Side-chain changes in a nanobody directed at a pentatricopeptide repeat protein

The target is a pentatricopeptide repeat protein, or possibly one domain of it, from the flowering plant group Pentapetalae. The site addressed by the binder, a nanobody, consists of helical surfaces and the loops that follow them. All structures and effects on binding described here are computed predictions, and none is a measurement.

Target sequence: MREAMRIFKEIKDAVPNHVTYTTLIYGYCRLNDLESALSLRDSMADKGLYPTVVTYNSILRKLCEGGRIRDANKLLIELGERNIEPDNVTCNTLINAYCKIVDMASALKVKDKMIGAGLKLDQFIQGIDSWVLQGTRYEMR

Starting nanobody: QVQLQESGGGLVQAGGSLRLSCAASGSITRRNSMGWYRQAPGKQREFVAISNLAGTKYAGSVKGRFTISRDNAKNTVYLQMNSLEPEDTAVYYCNVSRYFIDYWGQGTQVTVSA

Co-folded model of the target and the binder:
């Protein structure tokens, strides 16, 4: 927070660009200041700049860590409307969030969408449906 | 935006066949799933079939009787429905899944008489 705000204030003569916003958004996410990160995301849109999948993943991770899965889903809708292709980090972040709240049906739906889109699954995610079918649950740490 | 246009529904006698078509306009790719769902009166919408990069998948109740196919050059998905039964009577909806967004057609009525 403090370093990110100081950097932005000190770039007085520079026009904020995509790199500036992405760096600040990542910094606010690292500092657990999600509201500032979301405000900067909105400011990007006002200036005709849009986050990359990497930026979306940073915000998504923090939303999911905070249990804000509905807000995470809204973010994913925005990503899709802008034709930004989700990657393995996007999907794994969401799968892990659903597993933590023991919503295994939703986790399996995300896994199916990854497979349908041709994304490669890691070995752990590949085994989720096995755990559900056997009635055994394994919480990730 | 993706817009979907279904066709091919109608009235058919039990044991007959119908072929549904759904043309998609707008930006879709081979990574996007295309499929069919149906809704009988008073029931929830249910999965019928899907085609995507992982292949095809069918609901157990239609497996062996229905065949989904896809013409990516025309952005069109088809549902060949054979050995139709009165239980197959429903409004059939085309679906395109574009990442985490689902697009739906207006539906086409399929009625199977005894």

Residues are numbered sequentially along each chain, without an antibody numbering scheme. At the outset, the binder's CDR3 lies against the target's Leu76 to Pro86 stretch, Leu94 and Lys113. CDR2 follows target Ile115 to Gly118, and CDR1 reaches target Glu85 and Ala117. Every change is made in the binder, and each design is compared with its parent, the best design up to that point.

1. The first design has aspartate in place of Ser27 and tryptophan in place of both Tyr99 and Phe100. Ser27 has no steady target contact, Tyr99 rests on target Glu85 and Pro86, and Phe100 on target Leu76, Pro86 and Leu94. The design ranks higher and becomes the parent. Trp99 hydrogen-bonds to target Glu85 and, through the backbone, to Lys113, while touching Pro86, Cys91, Met114, Ala117 and Leu119. Trp100 adds target Lys113 to the old contacts, and Asp27 makes none. The larger rings probably fill this mostly nonpolar surface more completely, although no change is tested alone.

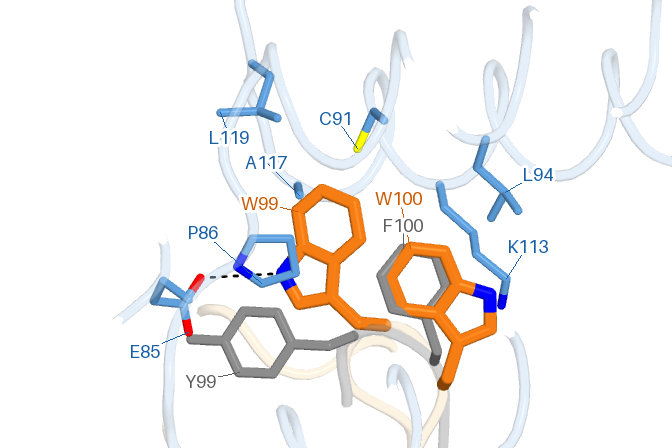
Tryptophans replace Tyr99 and Phe100 near target Glu85, Pro86, Leu94 and Lys113, with old side chains gray, new ones orange and target residues blue. Throughout, dashed lines are the polar contacts of just the one model drawn; a bond that most other predictions lack is treated as absent in the text.

2. Lysine goes in place of Arg98, which forms a salt bridge with target Glu85, and leucine in place of Ile101, which touches target Ile77, Gly80 and Glu81. The pair is predicted to strengthen binding and is carried forward. Lys98 hydrogen-bonds to target Asn83, Leu101 keeps the same neighbours, and the binder's Asp27 now lies against Asn83. A closer fit around Asn83 may outweigh the lost salt bridge.

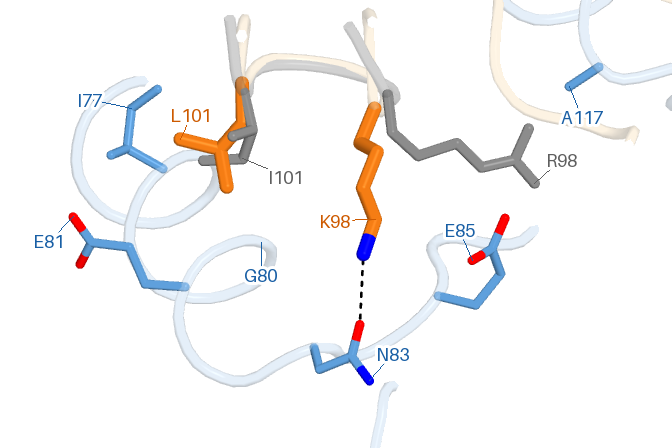
Lysine replaces Arg98 and leucine replaces Ile101, beside target Ile77, Gly80, Glu81, Asn83 and Glu85.

3. This design has histidine in place of Asp27, isoleucine in place of Leu53 and valine in place of Ala54. Asp27 hydrogen-bonds to target Asn83 and Ala54 touches target Ile115; Leu53 shares a backbone hydrogen bond with target Gly116 and touches Ala117 and Gly118. It ranks lower, so the parent stays. His27 still meets Asn83, Ile53 retains only Ala117, and Val54 shifts to Gly116. Both hydrogen bonds are lost, and side chains that branch next to the backbone may hinder CDR2 from pairing with the target.

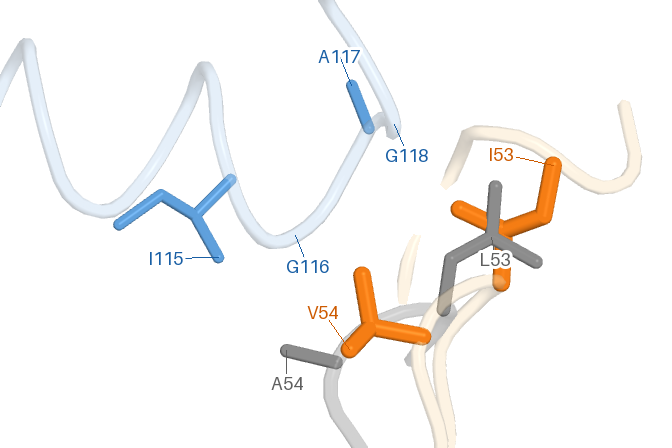
Isoleucine replaces Leu53 and valine replaces Ala54, alongside target Ile115 to Gly118.

4. Leucine stands in place of Arg31, serine in place of Ala54 and glutamate in place of Trp100. In the parent, Arg31 hydrogen-bonds to the backbone of target Ala117, Ala54 meets target Ile115, and Trp100 covers target Leu76, Pro86, Leu94 and Lys113. Predicted binding weakens greatly, and the changes are dropped. The binder cannot be placed reliably, so new contacts are unknown. Putting a charge among the target's leucines is a plausible cause, though the other changes may contribute.

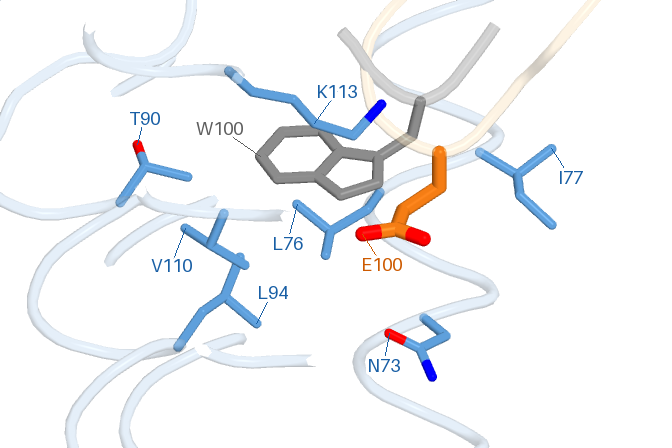
Glutamate replaces Trp100 among target Leu76, Ile77, Leu94, Val110 and Lys113.

5. Serine in place of Thr29 and histidine in place of Arg30 alter CDR1 residues that have no steady hold on the target. The ranking is essentially unchanged, and the parent is kept. Neither new residue makes a lasting contact, which probably explains the indifference.

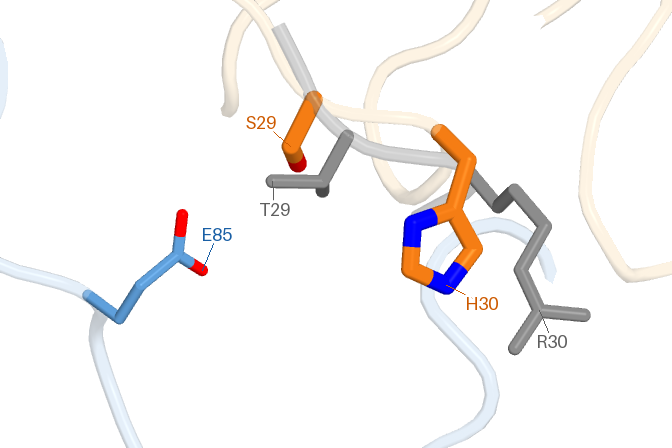
Serine replaces Thr29 and histidine replaces Arg30, with target Glu85 shown.

6. Here valine is in place of Ala54, tyrosine in place of Trp99 and phenylalanine in place of Trp100. Ala54 touches target Ile115, while the tryptophans span the surface from target Leu76 to Leu119. The design ranks much lower and is set aside. Val54 still meets Ile115, and Phe100 exchanges target Lys113 for Val110. Tyr99 loses the hydrogen bond to target Glu85 and its reach to Cys91, Met114 and Leu119. That loss is the likeliest explanation, suggesting that a smaller aromatic ring is not enough here.

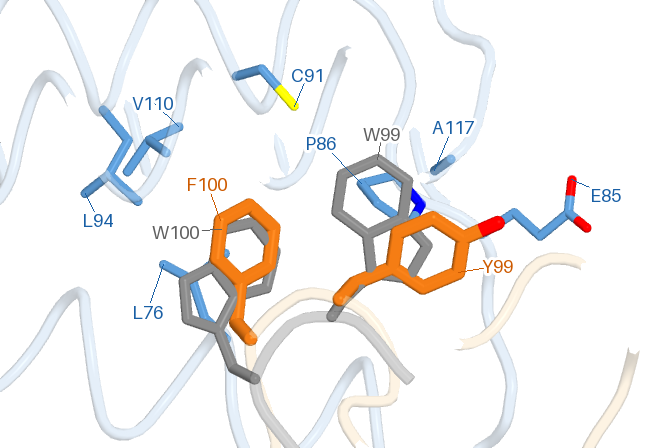
Tyrosine replaces Trp99 and phenylalanine replaces Trp100, near target Leu76, Glu85, Pro86, Cys91 and Leu94.

7. Serine in place of Thr29 and histidine in place of Arg30 are now joined by valine in place of Arg31. Of the old residues only Arg31 engages the target, at Ala117. The combination is predicted to strengthen binding and becomes the parent. Val31 has no steady contact, but His30 now lies against target Asn83 and Glu85 and hydrogen-bonds to the Asn83 backbone. The binder's Lys98 also gains target Gly80, and its Trp100 gains Val110. Since only Val31 distinguishes this design from design 5, it makes the difference in this setting, perhaps by letting CDR1 settle toward Asn83.

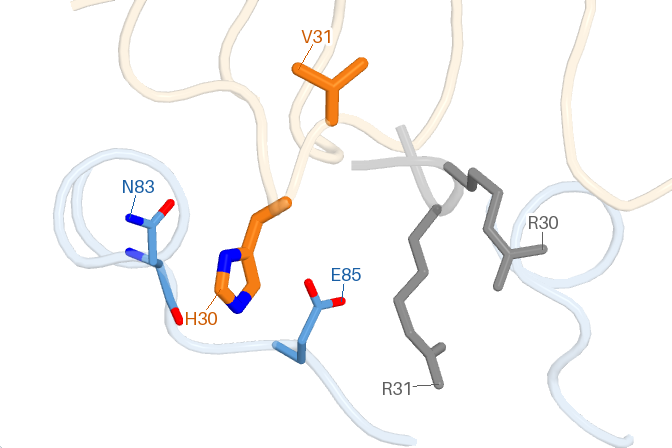
Histidine replaces Arg30 and valine replaces Arg31 near target Asn83 and Glu85, with the old binder laid onto the new pose.

8. The changes are serine in place of Asn52, methionine in place of Leu53 and glutamate in place of Leu101. Asn52 touches target Gly116, Leu53 pairs with its backbone, and Leu101 rests on target Gly80 and Glu81. The result ranks far below the parent, which is retained. No dependable complex emerges. Glu101 would bring like charge close to target Glu81, but the CDR2 changes could also be responsible.

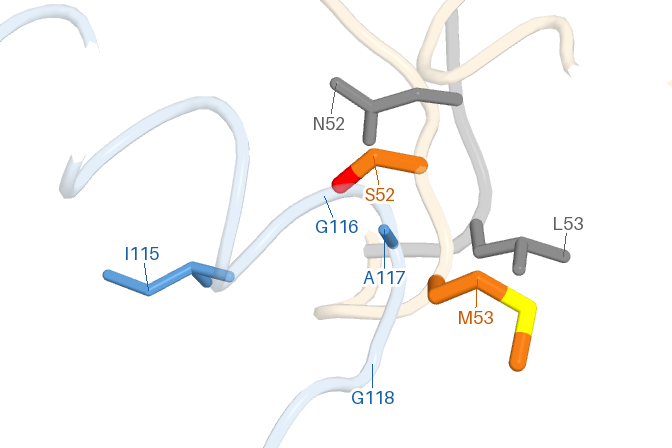
Serine replaces Asn52 and methionine replaces Leu53, beside target Ile115 to Gly118.

9. Valine is put in place of His30, which touches target Asn83 and Glu85, and proline in place of Asp102, which has no steady partner in this parent. These changes are predicted to weaken binding sharply and are discarded. The binding mode becomes uncertain. Valine has no side-chain group to bond with Asn83, and proline may distort the CDR3 backbone.

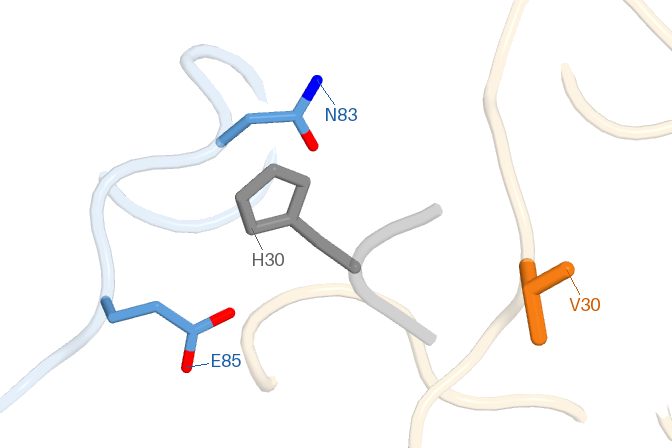
Valine replaces His30 near target Asn83 and Glu85, with the variant laid onto the earlier design's pose.

10. This design carries methionine in place of Lys57, aspartate in place of Ser97 and threonine in place of Leu101. Lys57 only grazes target Asp112, Ser97 has no steady contact, and Leu101 meets target Gly80 and Glu81. It ranks much lower, leaving the parent unchanged. With no reliable placement, the reason is tentative: threonine may cover the target helix poorly, or a new charge may unsettle the base of CDR3.

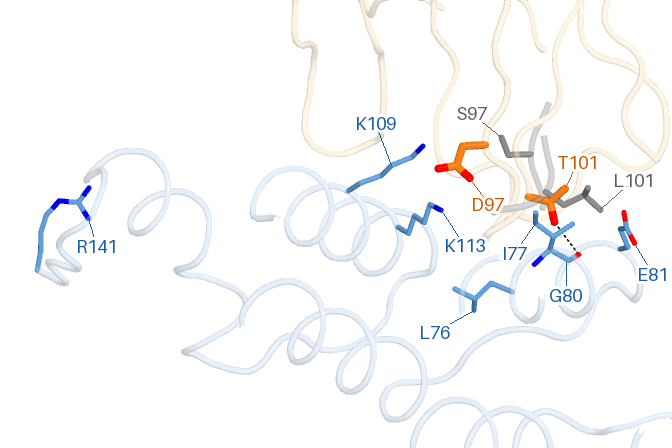
Aspartate replaces Ser97 and threonine replaces Leu101, with target Ile77, Gly80, Glu81 and Lys113 shown.

11. Aspartate goes in place of Ser33, and tryptophan in place of both Leu53 and Asp102. Only Leu53 has steady target contacts, with Gly116 and Ala117. A large weakening of binding is predicted, and nothing is kept. The complex is too uncertain to yield contacts. The bulky rings may crowd the interface, but their effect cannot be separated from that of Asp33.

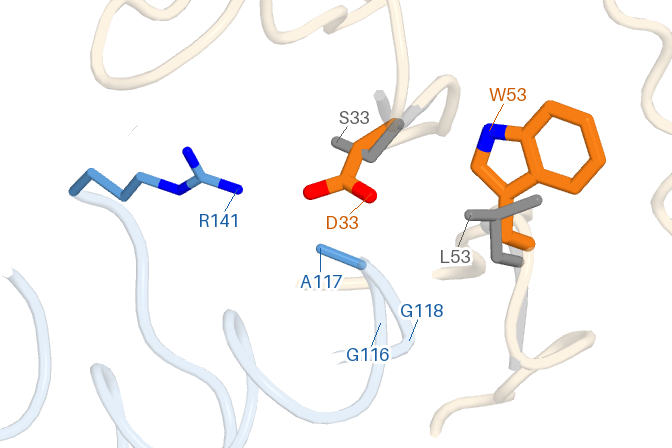
Tryptophan replaces Leu53 and aspartate replaces Ser33, shown with target Gly116 to Gly118 and Arg141, the variant laid onto the earlier design's pose.

12. Glutamine in place of Asn52 is paired with tyrosine in place of Trp99. Asn52 touches target Gly116, and Trp99 hydrogen-bonds to target Glu85 amid its nonpolar contacts. The design falls far in the ranking and is not adopted. Its position on the target is unresolved. As in design 6, tyrosine probably underfills the tryptophan's site, although Gln52 may add to the loss.

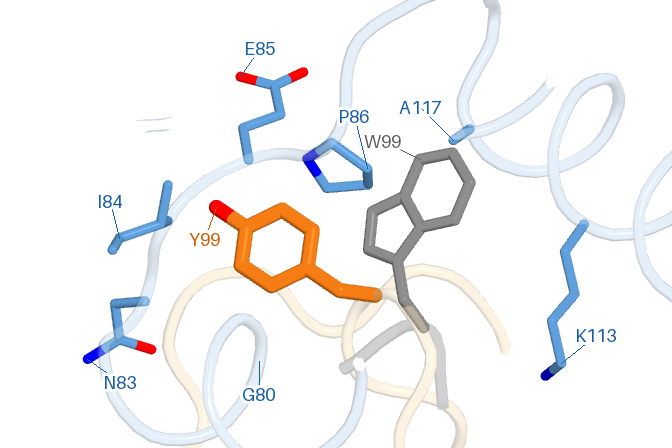
Tyrosine replaces Trp99 near target Glu85, Pro86, Lys113 and Ala117.

13. Phenylalanine stands in place of Leu53, next to target Gly116 and Ala117, and glutamate in place of the unengaged Asp102. This design ranks lower, and the parent remains. Phe53 preserves the backbone bond and adds target Gly118, while Glu102 finds no partner. However, the binder's Lys98 loses target Gly80 and its Trp100 loses Val110, so a local gain may come at the cost of how CDR3 sits.

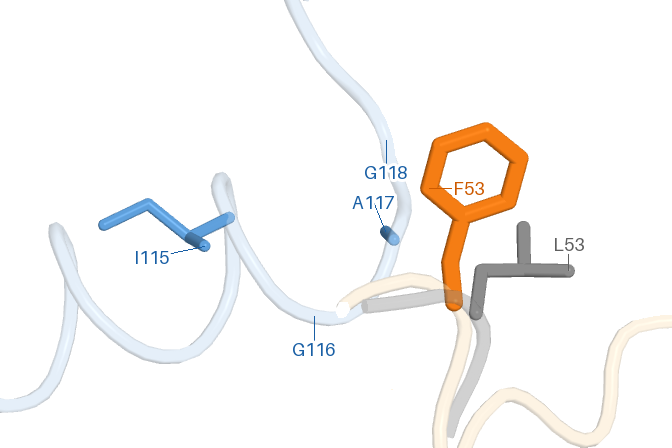
Phenylalanine replaces Leu53 alongside target Ile115 to Gly118.

14. The design combines isoleucine in place of Leu53, tyrosine in place of Trp99 and serine in place of Leu101. The old residues respectively pair with target Gly116, lie between target Pro86 and Leu119, and touch target Gly80 and Glu81. Predicted binding is much weaker, and the design is abandoned. No trustworthy arrangement is found, plausibly because several parts of the interface are disturbed together.

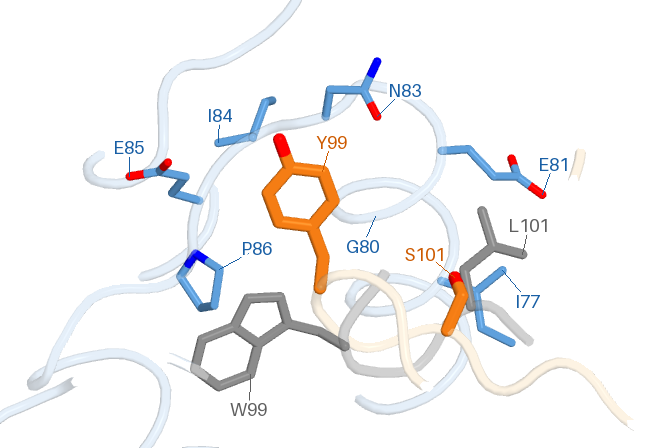
Tyrosine replaces Trp99 and serine replaces Leu101, near target Gly80, Glu81, Glu85 and Pro86.

15. Arginine is put in place of both Ser33 and Ser97, and valine in place of Asp102. None of the old residues touches the target steadily. The design ranks far lower and is left behind. The binder has no reliable placement, and lost contacts do not explain the result. Added bulk and positive charge near target Lys113 may be unfavorable.

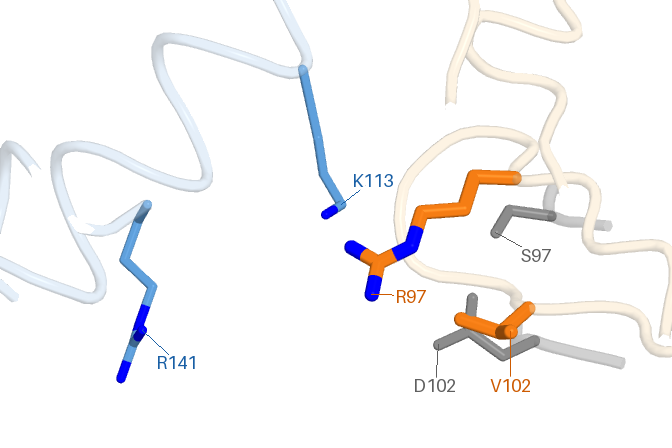
Arginine replaces Ser97 and valine replaces Asp102, with target Lys113 and Arg141 shown.

16. Isoleucine in place of Leu53, the backbone partner of target Gly116, accompanies tyrosine in place of Asn95, which has no steady contact. Together they are predicted to weaken binding greatly, so the parent stands. Ile53 keeps target Ala117 but loses the backbone bond, and Tyr95 just brushes target Lys113. The binder's Trp99 loses target Met114 and its bond to Glu85. New contacts elsewhere, including binder Ser97 with target Lys113, apparently do not compensate.

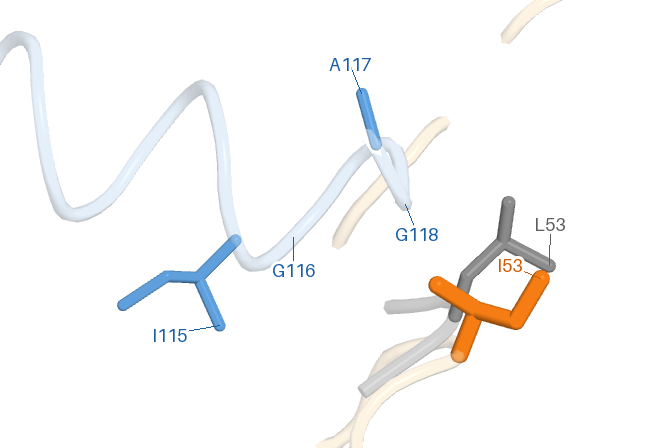
Isoleucine replaces Leu53 beside target Ile115 to Gly118.

17. This design has isoleucine in place of both Leu53 and Asn95, and glutamate in place of Lys57. Leu53 bonds to target Gly116, Lys57 is marginally in contact with target Asp112, and Asn95 has no steady partner. It ranks much lower and is not carried forward. Ile53 touches Gly116 and Ala117 without the backbone bond, and the other new residues make no steady contact. Binder Asp102 gains a salt bridge with target Lys113, but binder Trp99 loses its bond to target Glu85. The missing hydrogen bonds seem to matter more.

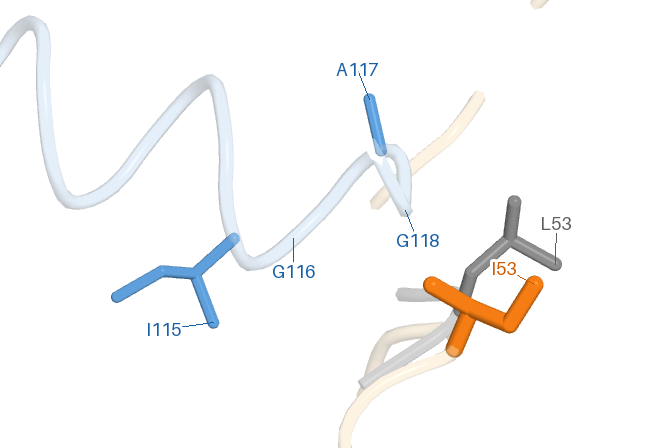
Isoleucine replaces Leu53, with target Ile115, Gly116, Ala117 and Gly118 drawn.

18. Histidine goes in place of Leu53, leucine in place of Lys98 and serine in place of Asp102. Leu53 meets target Gly116 and Ala117, Lys98 touches target Gly80 and hydrogen-bonds to Asn83, and Asp102 is unengaged. The ranking drops steeply, and the parent is kept. The complex is poorly defined. Leucine's inability to make the side-chain bond to Asn83 is one possible cause.

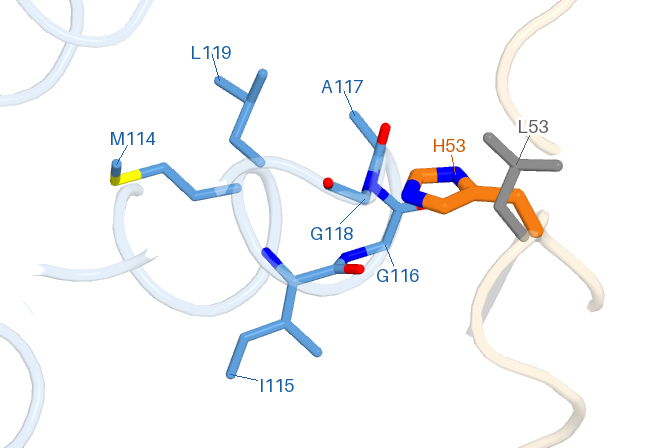
Histidine replaces Leu53 near target Met114 to Leu119, with the variant laid onto the earlier design's pose.

Design 7 is the best overall. It ranks far above the start, with a moderately confident predicted interface, and carries the changes to Asp27, Ser29, His30, Val31, Lys98, Trp99, Trp100 and Leu101.

Final nanobody: QVQLQESGGGLVQAGGSLRLSCAASGDISHVNSMGWYRQAPGKQREFVAISNLAGTKYAGSVKGRFTISRDNAKNTVYLQMNSLEPEDTAVYYCNVSKWWLDYWGQGTQVTVSA

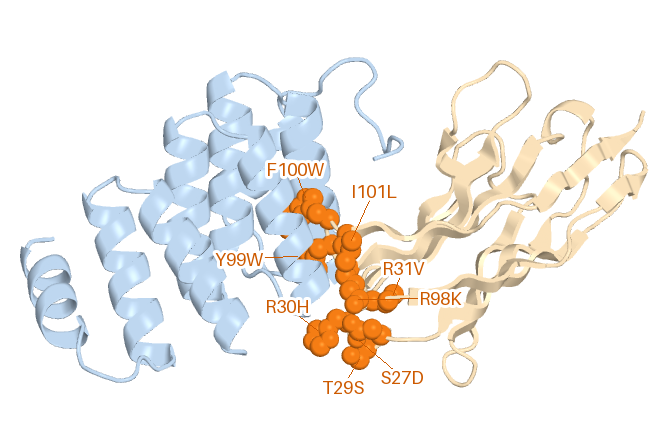
The whole final complex, with the target pale blue, the binder pale orange and the side chains that differ from the start as orange spheres.

The predictions favor an interface centred on large aromatic side chains in CDR3. Binder Trp99 combines nonpolar contacts at target Pro86, Cys91, Met114 and Leu119 with a hydrogen bond to Glu85, while binder Trp100 covers target Leu76, Leu94 and Val110. Beside them, the binder does best with leucine at 101, against target Gly80 and Glu81, and with polar Asp27, His30 and Lys98 bonding to target Asn83, helped by valine at binder position 31. In CDR2 the predictions favor Leu53, paired with the backbone of target Gly116 and flanked by binder Asn52 and Ala54.

They disfavor designs with tyrosine back at binder position 99, glutamate at 100, small polar or acidic residues at 101, or isoleucine at 53. Designs that alter binder positions 33, 95, 97 or 102 also rank lower, so a residue without steady contacts is not necessarily free to vary. Because these changes come in combinations, the warnings apply more firmly to the designs than to any single residue.